This post follows a nanobody as it is reworked, one step at a time, against a protein adenylyltransferase, an enzyme of the kind that transfers AMP from ATP onto proteins. The stretch used here may be only one domain of it.

Target sequence: MESKEEIICALKQQMPYLHQKYGVDKLALFGSFAKGNASRESDVDLVVEFNKTPGLRFMELAQHIEKTLGKKVDLLTPEGVRHIRVPKSRENIKKQMQYV

The site brings together several kinds of surface. Helices supply greasy Phe58 and Met59, along with polar or charged residues such as Glu60, Gln63, Glu66, Glu79 and His83. A strand contributes Val73 to Leu76, including the acidic Asp74. Loops add Asp43, Thr53, Gly55, Leu56, Lys72 and Thr77. A binder here has to satisfy oily patches and charges side by side.

Starting nanobody sequence: QVQLVESGGGSVQAGGSLRLSCAASGTILGFYYAGWFRQAPGKEREGVAALNTIRGKTYYADSVKGRFTVSLDNAKNTVYLQMNSLKPEDTALYYCAAIPNRRYYSGGKVRRFYWGQGTQVTVSA

This is the structural model for those sequences.
């Protein structure tokens, strides 16, 4: 998968499965793919919101999405975003987020 | 670049114990999420134990609750899996996985999900 549009399309098709198996409520793209300046080597940056605490499934979800997209994935939760030390980085993520 | 290196695997008899270690190398400032997965031949990789360092919470698969304990040594950037009362069905390749803690990381580096290469655990009847 090479483009933002292809990534969003693939994730949209997966959303019912992600909801049922992993408890994913919302999924948003940020970073280089969301900004439109990703390279072939760029990671896919995602914020994931769960309807229930994911427990073990957080790590399994990351693996599943990497398999689906054929790319390395960086997963954050809103909790993880709040723990980013640099305030401008937190704000930039929020501005960049594009919900699937 | 971060690498995760597992150690502590080996062969034991049923009822025995092993302690797995997963040390992070490279420039890493700690873990946000760390855990252990396992894969037996012909089966899918399954989650065994995980730790959320922000909440201080641990999670275990039902099949290992009461027998396995996950823990973290922040000073050494090392996550452990203490495995007690081992059974033949625990035989698998055990993988460490982690997401680094971005809180302490001021560079532009990507917050990847990292896997180790695995360490074999074999439990004989």

Numbering simply counts along each chain, not by an antibody scheme. In the starting model, the binder's Tyr33 lies against the target's Phe58 and Met59, Tyr32 hydrogen-bonds to Thr77, and Tyr59 rests on Gly55 and Leu56. Arg55 forms a salt bridge with Glu79, and Arg112 forms one with Asp43. From the framework, Phe37 touches Met59 and Glu60, and Trp115 covers Gln63.

Every structure and every binding outcome below is computed; nothing here has been measured. Each step mutates the template, meaning the best design so far, and a mutation is carried forward only if the new design is predicted to beat it.

## Step 1: residue 59

Claim: the variant with glutamine in place of Tyr59 is a better binder than the template. Agree or disagree?

Prediction: Disagree; it binds worse, so the template keeps Tyr59.

Tyr59 is in CDR2, where its ring covers the target's Gly55 and Leu56. The model cannot place glutamine with any confidence. A likely reason is that glutamine, polar and without a ring, is a poor substitute for an aromatic side chain on this surface.

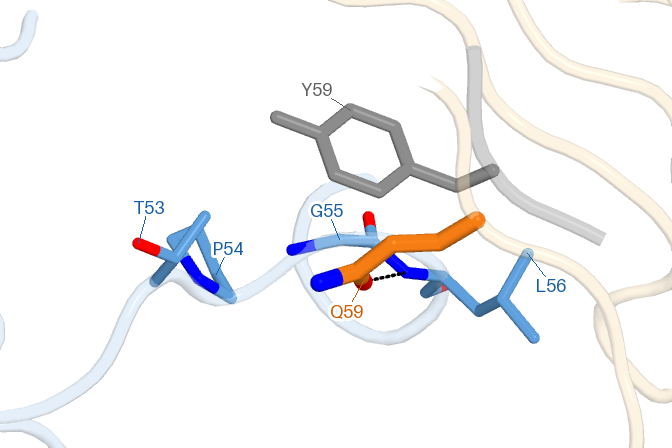
Close-up of glutamine in place of Tyr59, near the target's Gly55 and Leu56, with the old side chain in gray, the new one in orange and the target's residues in blue. Throughout, dashed lines are the polar contacts of just the one model drawn; the description keeps to bonds found in a majority of the models.

## Step 2: residues 112 and 113

Is binding gained or reduced with histidine in place of Arg112 and leucine in place of Phe113?

Prediction: Gained. Both CDR3 mutations enter the template.

Arg112 gives up its salt bridge with the target's Asp43, and His112 settles against Lys72 and Asp74 instead. Phe113 touched Met59 and Ala62; Leu113 keeps only Met59. Elsewhere, the binder's Arg102 gains a salt bridge with Asp74. That new charge pairing may help make up for the lost one, but the two mutations came together, so neither can be credited alone.

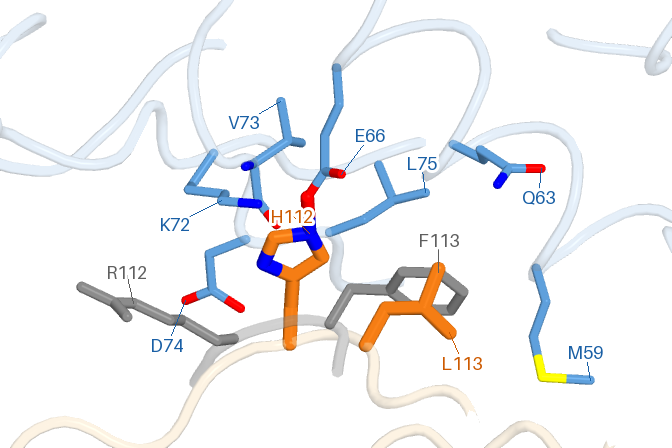
Close-up of histidine in place of Arg112 and leucine in place of Phe113, with the target's Met59, Lys72 and Asp74 among the residues drawn.

## Step 3: residue 55

Would ordering alanine in place of Arg55 give me a better binder than I have now?

Prediction: Yes, a better binder. Ala55 joins the template.

This one is surprising. Arg55, in CDR2, holds a salt bridge with the target's Glu79, and alanine is too short to do more than graze that residue. On contacts alone the mutation looks like a loss, so they do not explain the result.

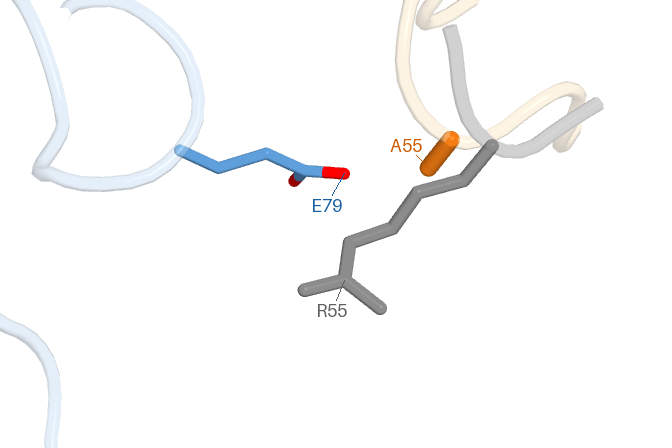
Close-up of alanine in place of Arg55, beside the target's Glu79.

## Step 4: residues 33 and 59

Is the pair of lysine in place of Tyr33 and glutamine in place of Tyr59 likely to make the binder stickier toward the target?

Prediction: No, likely less sticky. The template stays as it is.

In CDR1, Tyr33 lies on the target's Phe58 and Met59; Lys33 keeps only Phe58. Gln59 now finds a place, hydrogen-bonding to the backbone of Gly55 and Leu56, but it loses Tyr59's contact with Thr53. Nearby, Tyr32 comes away from Phe58 and Ile99 from Met59. Trading two aromatic rings for polar side chains probably weakens the greasy part of the interface, though the pair cannot be split here.

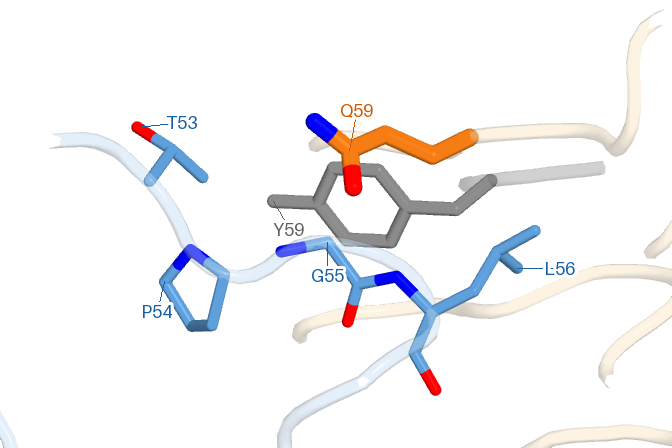
Close-up of glutamine in place of Tyr59 from this pair, with the target's Thr53, Pro54, Gly55 and Leu56.

## Step 5: residue 33

Claim: the variant with tryptophan in place of Tyr33 is a better binder than the template. Agree or disagree?

Prediction: Agree, it binds better. Trp33 is carried forward.

Tyr33 already covers the target's Phe58 and Met59. Trp33 keeps both and reaches Gly55 as well. The simplest inference is that a larger aromatic side chain buries more of this oily patch.

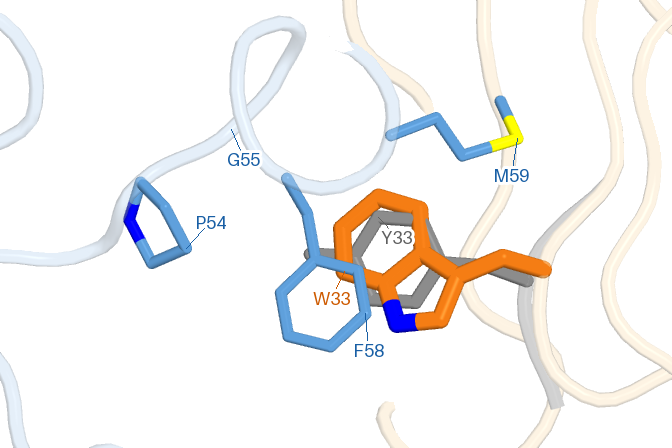
Close-up of tryptophan in place of Tyr33, with the target's Gly55, Phe58 and Met59 among the residues drawn.

## Step 6: residue 32

Is binding gained or reduced with phenylalanine in place of Tyr32?

Prediction: Reduced, and by a large margin. Tyr32 stays.

Tyr32, in CDR1, does two jobs: its ring lies on the target's Phe58 and Leu76, and its side chain hydrogen-bonds to Thr77, backbone included. Phenylalanine differs only by lacking the hydroxyl, yet in the model it holds no stable contact with the target at all. The hydroxyl's hydrogen bonds probably anchor the ring.

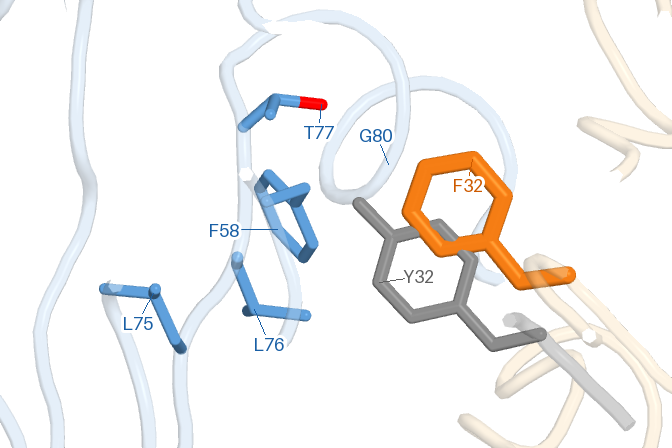
Close-up of phenylalanine in place of Tyr32, with the target's Phe58, Leu76 and Thr77 among the residues drawn.

## Step 7: residue 112

Would ordering aspartate in place of His112 give me a better binder than I have now?

Prediction: No, a much worse binder. His112 stays.

His112 sits in CDR3 against the target's Lys72. An acid near a lysine sounds promising, but the model finds no reliable position for Asp112. The target's own Asp43 and Asp74 are close by, so repulsion between negative charges may outweigh any pull from Lys72.

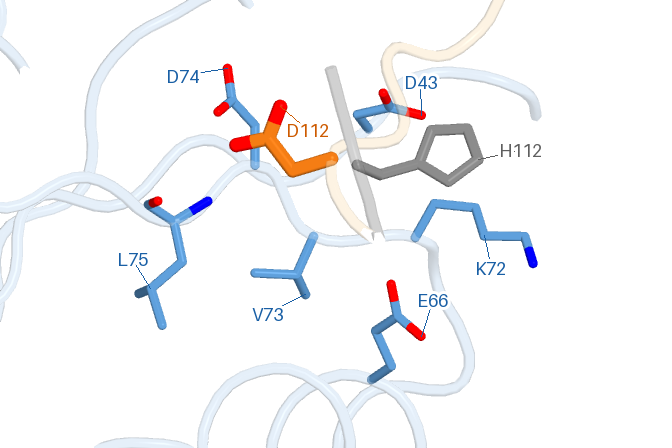
Close-up of aspartate in place of His112, laid onto the earlier design's pose, with the target's Asp43, Lys72 and Asp74 among the residues drawn.

## Step 8: residue 35

Is isoleucine in place of Gly35 likely to make the binder stickier toward the target?

Prediction: No, likely far less sticky. Gly35 stays.

Gly35, in CDR1, only grazes the target's Met59, and Ile35 makes fuller contact with it. The binder's Tyr105 also picks up Phe30, Ile84 and a backbone hydrogen bond to Ser89. The cost falls on Tyr32, which loses Phe58, Leu76 and its hydrogen bond to the backbone of Thr77. Added bulk where there was no side chain probably disturbs the loop around it.

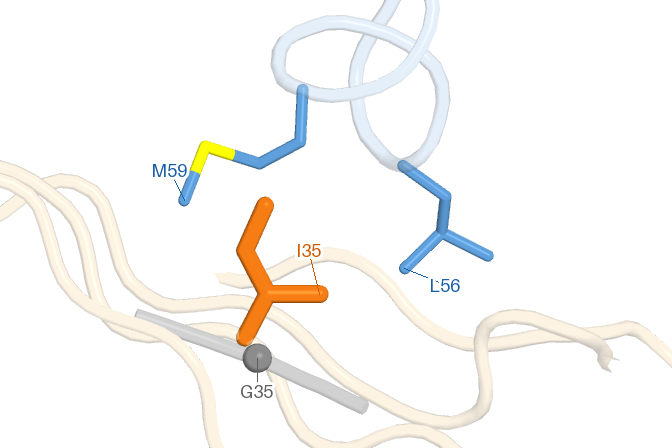
Close-up of isoleucine in place of Gly35, with the target's Leu56 and Met59.

## Step 9: residue 32

Claim: the variant with serine in place of Tyr32 is a better binder than the template. Agree or disagree?

Prediction: Disagree; it binds much worse. Tyr32 stays.

Serine has a hydroxyl but no ring, and it makes no lasting contact with the target. Tyr32's contacts with Phe58, Leu76 and Thr77 all go. Trp33 also leaves Met59, and Arg103 moves off Arg85. A new salt bridge between the binder's Lys109 and the target's Asp45 does not rescue the design. Serine is probably too small to do tyrosine's work here.

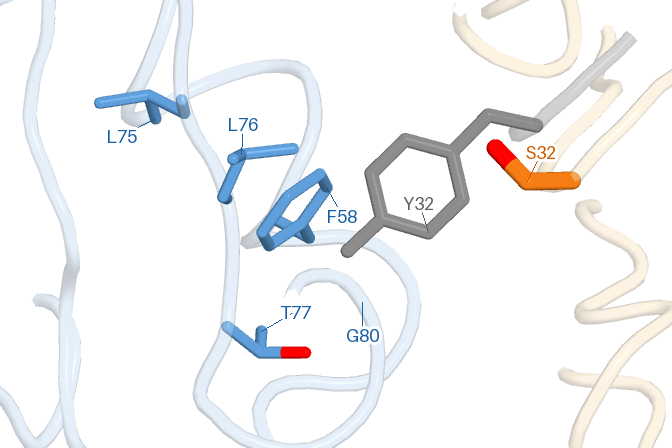
Close-up of serine in place of Tyr32, with the target's Phe58, Leu76 and Thr77 among the residues drawn.

## Step 10: residues 55 and 102

Is binding gained or reduced with arginine in place of Ala55 and asparagine in place of Arg102?

Prediction: Gained. Both mutations enter the template.

Arg55 returns to CDR2 and restores the salt bridge with the target's Glu79. In CDR3, Arg102 gives up its salt bridge with Asp74, while Asn102 hydrogen-bonds to the backbone of Gly80. The regained charge pairing plausibly helps, but Step 3 favored removing this same arginine, so its value seems to depend on the surrounding sequence. The pair cannot be separated.

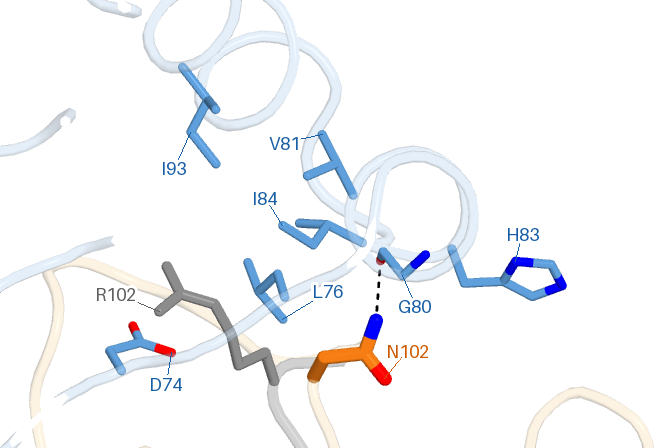
Close-up of asparagine in place of Arg102, with the target's Asp74 and Gly80 among the residues drawn.

## Step 11: residues 97 and 113

Would ordering leucine in place of Ala97 and arginine in place of Leu113 give me a better binder than I have now?

Prediction: No, a much worse binder. The template is unchanged.

Both residues are in CDR3. Leu97 gains fuller contact with the target's Met59, which Ala97 only brushes. Arg113 swaps Leu113's contacts with Met59 and Gln63 for Ala62 and a salt bridge with Glu66. Meanwhile Tyr32 loses its hydrogen bond to the backbone of Thr77, Ile99 leaves Met59 and Arg111 leaves Asp74. The new salt bridge apparently does not pay for this wider disruption, and neither mutation can be blamed alone.

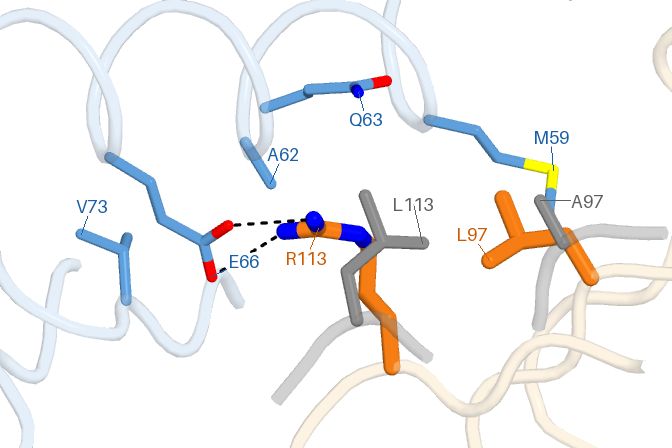
Close-up of arginine in place of Leu113 and leucine in place of Ala97, with the target's Met59, Ala62, Gln63 and Glu66 among the residues drawn.

## Step 12: residues 32 and 99

Is the pair of glutamate in place of Tyr32 and leucine in place of Ile99 likely to make the binder stickier toward the target?

Prediction: No, likely far less sticky. The template is unchanged.

In the template, Tyr32 touches the target's Phe58, Leu76 and Gly80 and hydrogen-bonds to Thr77. Glu32 merely skims Leu76 and Gly80. In CDR3, Ile99 covers Phe58 and Met59, while Leu99 keeps only Phe58. A charged side chain is probably a poor fit for Tyr32's partly greasy surroundings, but this pair alone cannot show how the loss divides.

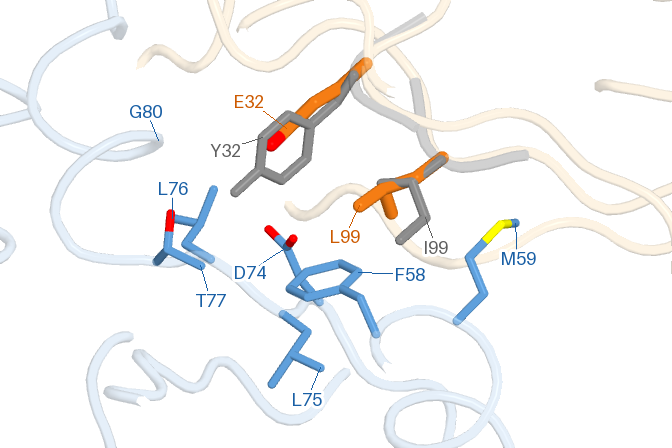
Close-up of glutamate in place of Tyr32 and leucine in place of Ile99, with the target's Phe58, Met59, Leu76 and Thr77 among the residues drawn.

## Step 13: residue 32

Claim: the variant with glutamate in place of Tyr32, this time alone, is a better binder than the template. Agree or disagree?

Prediction: Disagree; it binds worse. Tyr32 stays.

Glu32 again loses Phe58 and the hydrogen bonds to Thr77, and the binder's Tyr59 gives up Thr53. So this mutation is harmful by itself, probably because it replaces an aromatic ring with a charge. The drop is smaller than in Step 12, against the same template, which hints that Leu99 added to the damage there.

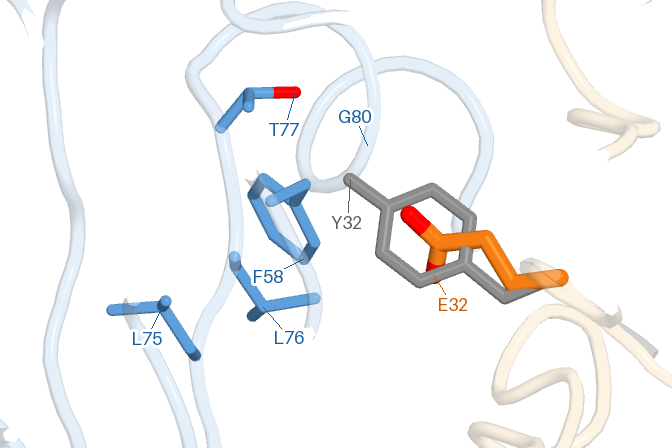
Close-up of glutamate in place of Tyr32 alone, with the target's Phe58, Leu76, Thr77 and Gly80 among the residues drawn.

## Step 14: residues 34 and 98

Is binding gained or reduced with glycine in place of Ala34 and lysine in place of Ala98?

Prediction: Reduced, and heavily. Both alanines stay.

Ala34 in CDR1 and Ala98 in CDR3 each make only slight contact with the target's Met59. Gly34 loses that touch, and Lys98 adds nothing to it. The larger change is at Arg111, which drops its salt bridge with Asp74 and ends up near the target's Lys72, where two positive charges should repel. Which mutation causes the shift is unclear.

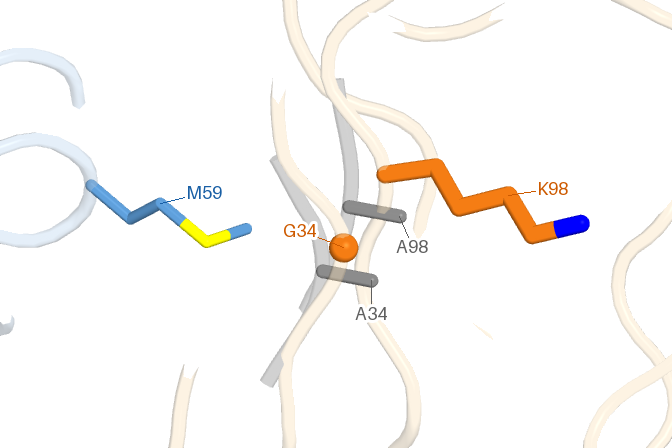
Close-up of lysine in place of Ala98 and glycine in place of Ala34, with the target's Met59.

## Step 15: residue 34

Would ordering phenylalanine in place of Ala34 give me a better binder than I have now?

Prediction: No, a much worse binder. Ala34 stays.

Phe34 touches the target's Met59 as lightly as Ala34 did, and Trp33 even gains contact with Pro54. The listed contacts therefore do not account for so large a drop. Perhaps the bulky ring crowds the binder itself, but the contacts cannot confirm it.

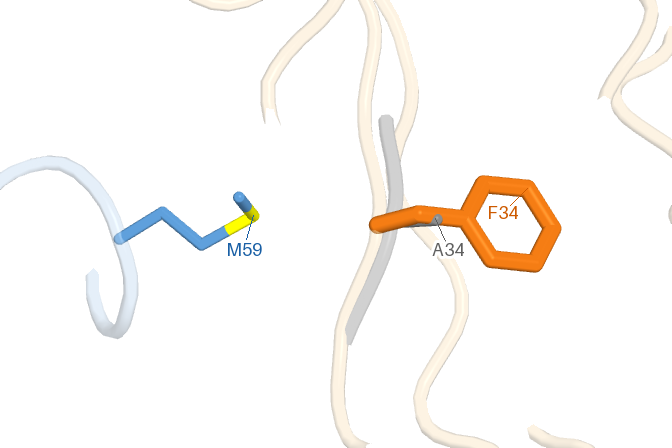
Close-up of phenylalanine in place of Ala34, with the target's Met59.

## Step 16: residue 113

Is aspartate in place of Leu113 likely to make the binder stickier toward the target?

Prediction: No, likely far less sticky. Leu113 stays.

Leu113 lies against the target's Met59 and Gln63. Asp113 has no dependable position in the model. A small, negatively charged side chain is probably unwelcome where a greasy one met Met59, particularly with the target's Glu66 nearby.

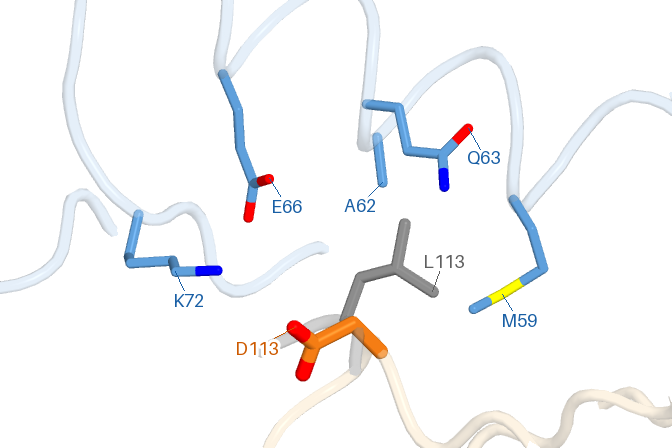
Close-up of aspartate in place of Leu113, with the target's Met59, Gln63 and Glu66 among the residues drawn.

## Step 17: residue 112

Claim: the variant with tyrosine in place of His112 is a better binder than the template. Agree or disagree?

Prediction: Disagree; it binds much worse. His112 stays.

In the current template, His112 hydrogen-bonds to the target's Asp43 and Lys72. Tyr112 loses both and shifts to Asp74, touching it and hydrogen-bonding through its own backbone. Tyrosine is larger than histidine and probably does not fit the same polar niche.

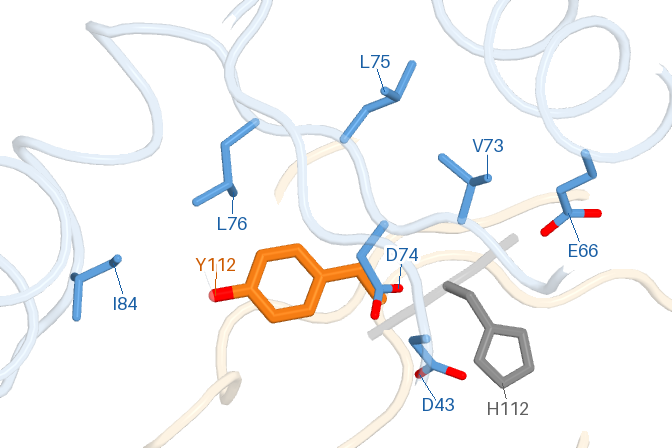
Close-up of tyrosine in place of His112, with the target's Asp43 and Asp74 among the residues drawn.

## The final design

The best design is the template that came out of Step 10, predicted to bind far better than the start. It differs from the start by Trp33, Asn102, His112 and Leu113; Arg55 was removed and then restored.

Final nanobody sequence: QVQLVESGGGSVQAGGSLRLSCAASGTILGFYWAGWFRQAPGKEREGVAALNTIRGKTYYADSVKGRFTVSLDNAKNTVYLQMNSLKPEDTALYYCAAIPNNRYYSGGKVRHLYWGQGTQVTVSA

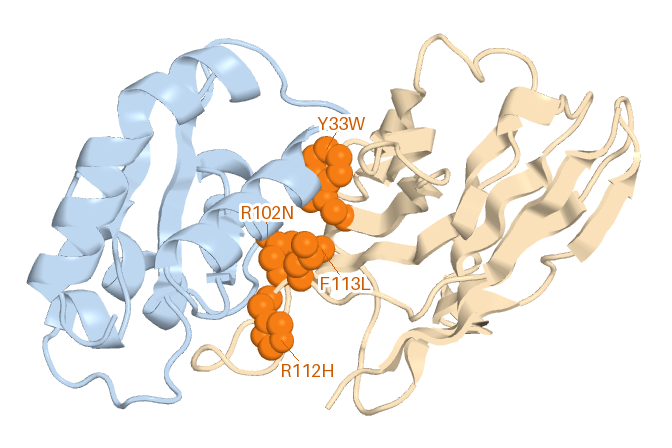
The whole final complex, with the target in pale blue, the binder in pale orange and the side chains that differ from the start shown as orange spheres.

## What this target wants from a binder

The predictions favor an aromatic CDR1. Position 32 wants tyrosine, ring and hydroxyl together: phenylalanine, serine and glutamate all fall short beside Phe58, Leu76 and Thr77. Position 33 favors a large aromatic, with tryptophan ahead of tyrosine over Gly55, Phe58 and Met59. Position 59, in CDR2, favors tyrosine over glutamine.

In CDR3, position 112 favors histidine between Asp43 and Lys72, with aspartate and tyrosine both much worse. Position 113 favors a greasy side chain against Met59. Aspartate fails there alone, while arginine was tried only alongside Leu97. Ile99 also looks worth keeping, though leucine was tested only together with Glu32.

Charge pairing is a subtler matter. In the final model, Arg111 pairs with Asp74 and Arg55 with Glu79, yet removing Arg55 once helped, so its worth remains open. Asn102, which reaches the backbone of Gly80, arrived together with Arg55 and shares that doubt.

The predictions advise against bulk at positions 34 and 35, where small residues sit close to Met59, and against acids at 32, 112 and 113. They also suggest that a new contact is no guarantee of better binding: several mutations gained one while disturbing Tyr32 or its neighbors, and were predicted to bind much worse.